# Editing a nanobody against the kinase RfaP

The target was lipopolysaccharide core heptose(I) kinase RfaP from Anaerohalosphaera lusitana, possibly a single domain of it: MLAEHDLNAPPVVAVGELKLGPFVLENFTFTEAVNHAPDLYEHVQAFAKSSSHLERRSFIEQLGETIGRMHATNISHGDLRPGNVLARKTDDRWQFFFLDNERTRKYMRIPRKLILKNLVQINMLHSDVLSSTDRMRFFKAYLRSNPKLVPERKLIARKSAQRTAERLNKKKHK

The starting nanobody, numbered sequentially along its chain, was: QVQLQESGGGLVQAGGSLRLSCAASGNTVGEHNNGWYRQAPGKEREFVAAIFASGSILYADSVKGRFTISRDNAKNTVYLQMNSLKPEDTAVYYCASIDIDYWGQGTQVTVSS

All structures and binding effects described here were predicted by computer, and none was measured at the bench.

## Around the target's Arg144

Let's begin with Asn33Asp and Ala50Gly. The binder's Asn33, in CDR1, hydrogen-bonded to the backbone of the target's Arg144, while Ala50, in CDR2, rested against the target's Pro147. The pair was evaluated for its effect on binding, and the prediction was strongly unfavorable. No reliable complex emerged. Aspartate lacks asparagine's hydrogen-bond donor and glycine lacks alanine's methyl group, so either loss could have mattered.

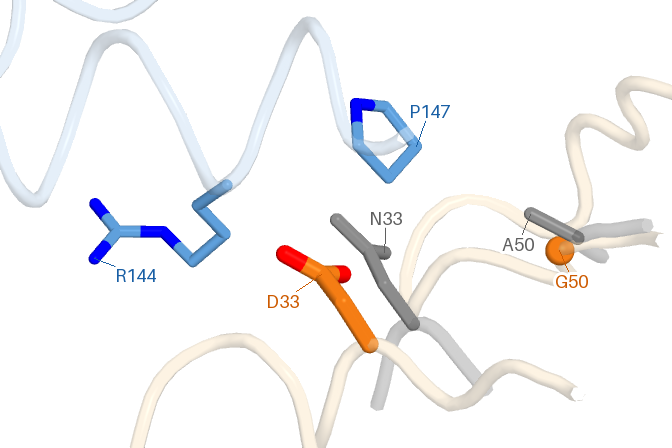
Asn33Asp and Ala50Gly beside the target's Arg144 and Pro147, with old side chains in gray, new ones in orange and target residues in blue. Each close-up shows one of several predicted models, with close polar atoms joined by dashes; the text follows the consensus of the predictions, so the two can differ.

The second trial was Asp99Ala, in CDR3, where the aspartate lay against the target's Arg144. Incorporating it was predicted to reduce affinity sharply. The binder could not be placed with confidence. An acid beside an arginine is a natural pairing, but without a structure we could not tell whether the missing charge or a change in the loop was responsible.

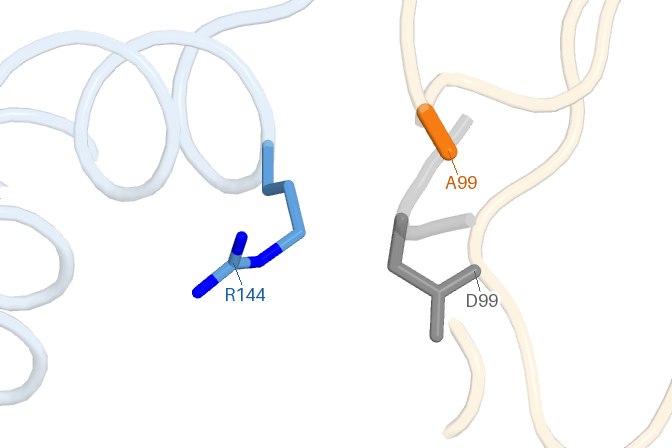
Asp99Ala next to the target's Arg144.

## Across the target's Pro147 and Lys148

Next, the binder was altered by Leu58Arg, replacing a CDR2 leucine that lay across the target's Pro147 and Lys148. Its predicted grip was greatly loosened. There was no dependable pose to inspect, but a positive charge was plausibly unwelcome beside a lysine, on a surface already rich in basic residues.

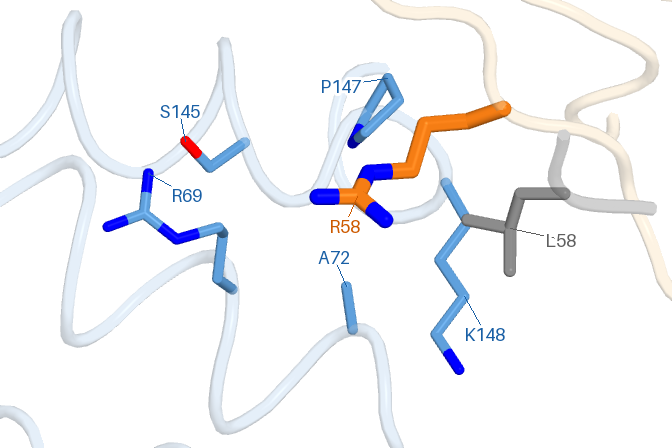
Leu58Arg near the target's Pro147 and Lys148.

The fourth trial combined Phe52Tyr, Leu58Phe and Tyr59Phe, all in CDR2. Phe52 sat against the target's Ser145 and Pro147, Leu58 covered Pro147 and Lys148, and Tyr59 grazed Lys148. The effect on the binder's modelled hold? Much looser. The docking became uncertain. A rigid ring at 58 may have crowded the site, though we could not single out one edit.

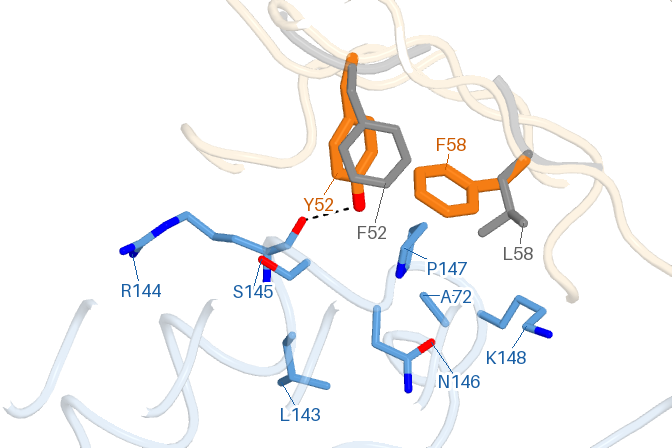
Phe52Tyr and Leu58Phe near the target's Ser145, Pro147 and Lys148.

Then came Leu58Glu with Ile98Val. Both original side chains touched the target's Pro147, Leu58 from CDR2 and Ile98 from CDR3. The predicted verdict on binding was heavily unfavorable, and no convincing complex formed. You might expect glutamate to suit the nearby Lys148, but both edits removed nonpolar surface from around the proline, which may have mattered more.

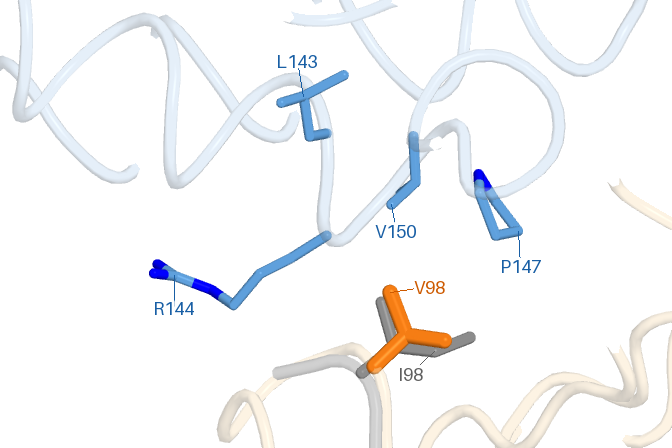
Ile98Val by the target's Pro147, with Leu143, Arg144 and Val150 nearby.

The sixth trial paired Phe52Arg with Leu58Gly, again at side chains touching the target's Pro147, and also its Ser145 and Lys148, respectively. Incorporating them was expected to cut affinity steeply. The pose was unreliable here too. Added positive charge, lost packing and a more flexible backbone were all possible causes.

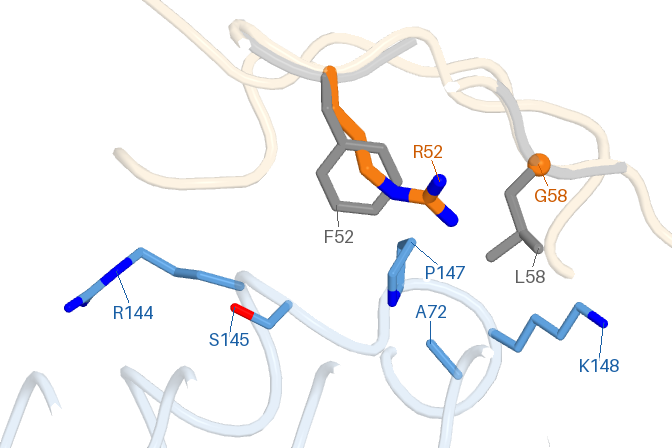
Phe52Arg and Leu58Gly, laid onto the parent's pose, near the target's Ser145, Pro147 and Lys148.

## CDR1 and the target's backbone

The binder was next altered by Asn33Gln and Ser56Thr. Asn33 made the hydrogen bond to the target's Arg144 backbone, whereas Ser56, in CDR2, had no lasting contact. The computed grip became far weaker, with no trustworthy placement. Glutamine carries the same amide one carbon farther out and may have overshot its partner, although Ser56Thr could also have contributed. The starting design was still the parent.

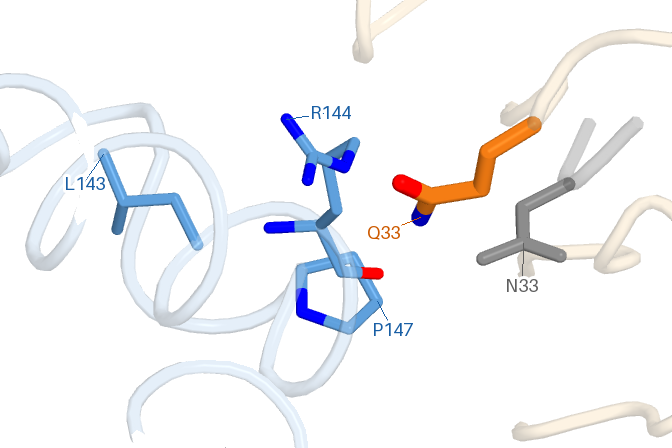
Asn33Gln near the target's Leu143, Arg144 and Pro147.

The eighth trial made one edit, Asn33Thr, at that same link to the target's Arg144. The predicted hold on the target was tighter. Threonine kept the backbone hydrogen bond, so the contacts alone did not explain the gain. Perhaps its short, branched side chain presented a donor with less freedom to move. This design became the parent.

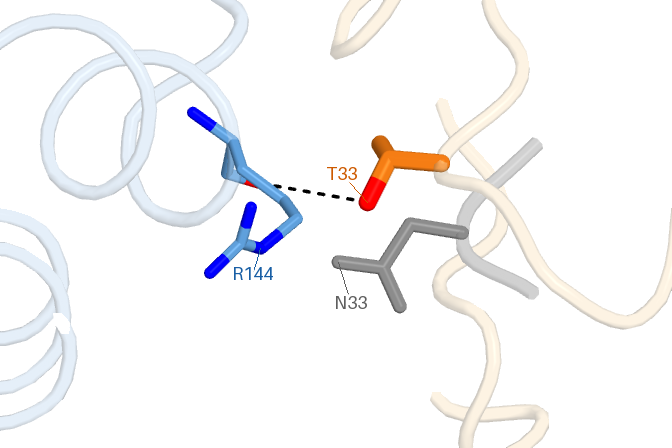
Asn33Thr beside the target's Arg144.

## CDR2 and its neighboring loops

Now consider Ala50Gly, Phe52Met and Leu58Ala together. All three original residues touched the target's Pro147, with Phe52 also meeting Ser145 and Leu58 meeting Lys148. The set was evaluated for binding, and the computed call was neutral.

Met52 kept the phenylalanine's contacts, Gly50 lost touch, and Ala58 only brushed Lys148. Meanwhile, the binder's Thr33 settled against the target's Arg144 and Asp99 formed a salt bridge with it, possibly offsetting the losses. So neither Ala50 nor Leu58 was indispensable in this setting. The parent stayed as it was.

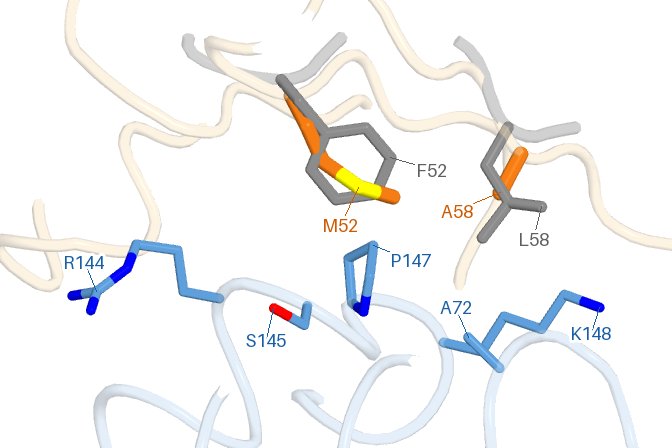
Phe52Met and Leu58Ala near the target's Ser145, Pro147 and Lys148.

The tenth trial brought Val29Leu and Phe52Tyr. Val29, in CDR1, had no regular contact, and Phe52 lay on the target's Ser145 and Pro147. Incorporating the pair was predicted to boost affinity.

Leu29 stayed out of the interface, while Tyr52 preserved the packing and added a hydrogen bond to the Ser145 backbone. That made the hydroxyl the likelier source of the gain, though it was not tested alone. Recall that the same tyrosine appeared in the fourth trial, which suggested that its companions or the earlier parent accounted for that result. Both edits were carried forward.

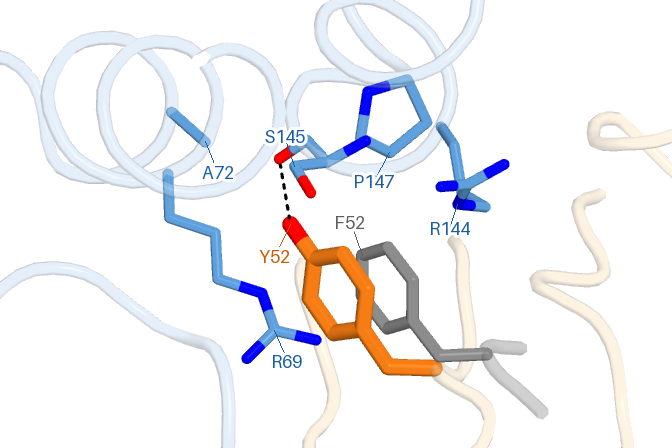
Phe52Tyr near the target's Arg69, Ser145 and Pro147.

From there, the binder was altered by Thr33Ile, Ser54Asn and Asp99Tyr. Thr33 hydrogen-bonded to the target's Arg144 backbone, Asp99 leaned on that arginine, and Ser54, in CDR2, made no steady contact. The modelled grip was loosened severely.

Ile33 still touched Arg144, but its side chain could not hydrogen-bond. Tyr99 found no stable partner, and Asn54 merely skimmed the target's Arg69. The binder's Ile100 gained contact with the target's Val150, yet Tyr52 and Ile98 both came off Pro147. The bulkier residues may have shifted the binder away from the proline. None of these edits was kept.

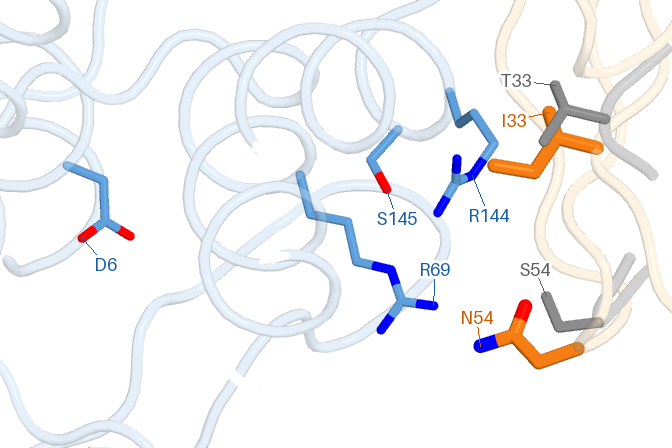
Thr33Ile and Ser54Asn near the target's Arg69, Arg144 and Ser145.

## CDR3 and the target's basic residues

The twelfth trial combined His32Asp in CDR1 with Asp99Gly and Asp101Glu in CDR3. His32 had no consistent contact, Asp99 lay against the target's Arg144, and Asp101 formed a salt bridge with its Arg153. The effect on the predicted hold? Tighter.

The longer Glu101 switched its salt bridge to the target's Lys140, while Asp32 and Gly99 lightly touched Arg144. Over in CDR2, Tyr52 now lay against the target's Arg69 and hydrogen-bonded to it. Notice that the acid at 99 was dispensable here, despite the earlier alanine result. Glycine may have let the loop relax, or Asp32 may have supplied the missing charge. With no way to divide the credit, all three edits passed into the new parent.

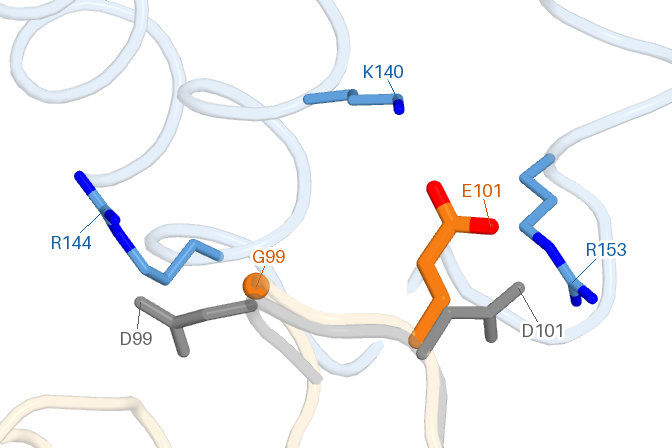
Asp99Gly and Asp101Glu among the target's Lys140, Arg144 and Arg153.

## The aromatic residues of CDR2

Next was Tyr52Ser. The tyrosine lay against the target's Arg69, Ser145 and Pro147, hydrogen-bonding to Arg69 and the Ser145 backbone. This edit was evaluated for binding, and the prediction was unfavorable. Ser52 made no lasting contact, and new packing between the binder's Ile98 and the target's Arg144 did not compensate. Serine had a hydroxyl, but apparently lacked the reach and surface to use it. Tyrosine stayed.

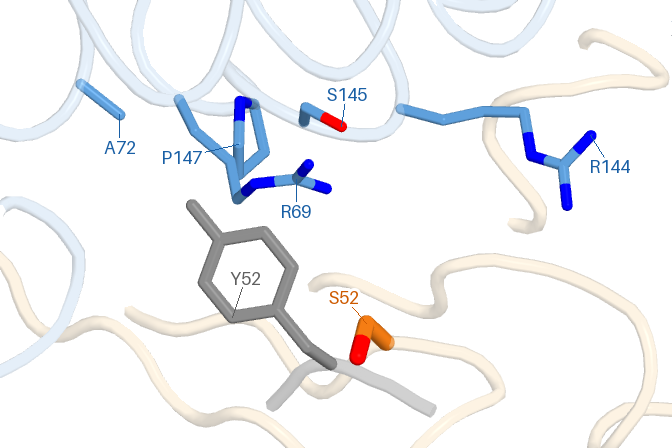
Tyr52Ser near the target's Arg69, Ser145 and Pro147.

The fourteenth trial, Tyr59Ser, replaced a ring that only grazed the target's Lys148. Incorporating it was predicted to leave affinity about the same. Ser59 lost that light touch. Elsewhere, the binder's Asp61 gained a salt bridge to the target's Arg109, and Tyr52 lost its hydrogen bond to Arg69. Position 59 seemed peripheral, and those changes may have cancelled out. The parent was retained.

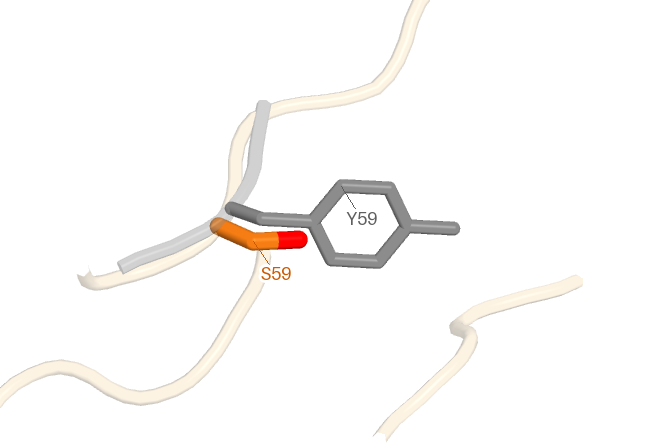
Tyr59Ser, with no target residue close enough to be drawn.

The binder was then altered by Tyr52Phe and Ile98Glu. Tyr52 supplied its packing and its hydrogen bonds to the target's Arg69 and Ser145, and Ile98 rested on Pro147. The predicted grip slackened drastically, leaving no credible pose. Phenylalanine had been tolerated in earlier parents, so suspicion fell on placing a charge against the proline, though the lost hydroxyl may have added to the cost.

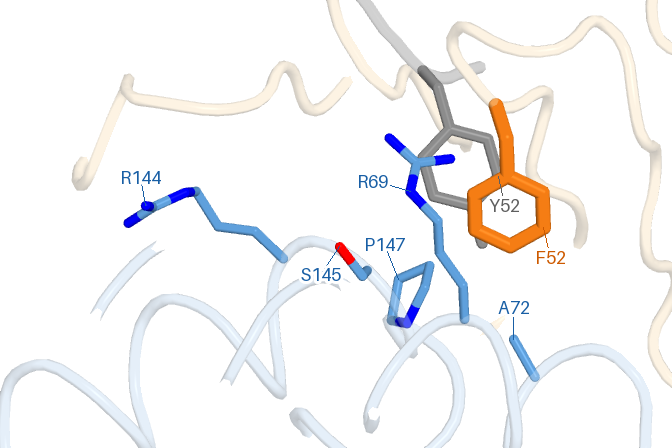
Tyr52Phe near the target's Arg69, Ser145 and Pro147.

## What this surface asks of a binder

The best design came from the twelfth trial and was predicted to bind far better than the start, with a confidently modelled interface. It carried Val29Leu, His32Asp, Asn33Thr, Phe52Tyr, Asp99Gly and Asp101Glu.

Its sequence was: QVQLQESGGGLVQAGGSLRLSCAASGNTLGEDTNGWYRQAPGKEREFVAAIYASGSILYADSVKGRFTISRDNAKNTVYLQMNSLKPEDTAVYYCASIGIEYWGQGTQVTVSS

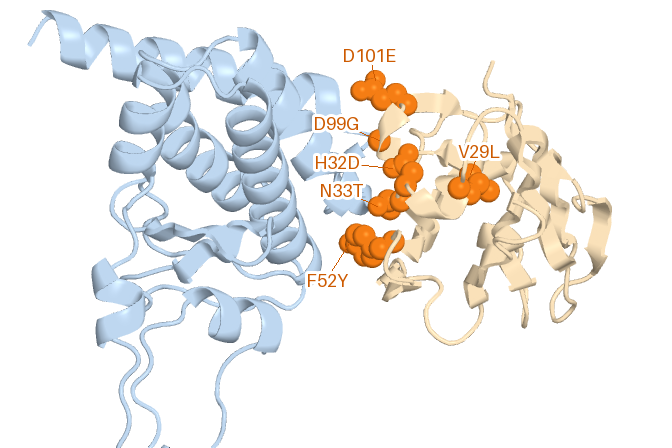
The whole final complex, with the target in pale blue, the binder in pale orange and side chains that differ from the start as orange spheres.

So what did the predictions favor? At the center, they favored nonpolar cover for the target's Pro147, supplied by the binder's Ala50, Leu58 and Ile98, framework Phe47 and the ring of Tyr52. The framework contributed further: Tyr37 hydrogen-bonded to the Pro147 backbone and lay against Val150 and Pro151, and Trp103 also met Val150.

Around that center, they favored well-placed polar groups on the binder: a compact threonine at 33 for the target's Arg144 backbone, and a tyrosine at 52 reaching its Ser145 and Arg69. Glutamate at 101, paired with the target's Lys140, was favored as part of a set with Asp32 and Gly99.

The predictions argued against arginine at 58, serine at 52 and an isolated swap to alanine at 99. More tentatively, since these came in combinations, they disfavored longer, charged or purely nonpolar residues at 33, a bulky ring at 58 or 99, and charges at 52, 58 or 98, where the binder met the proline.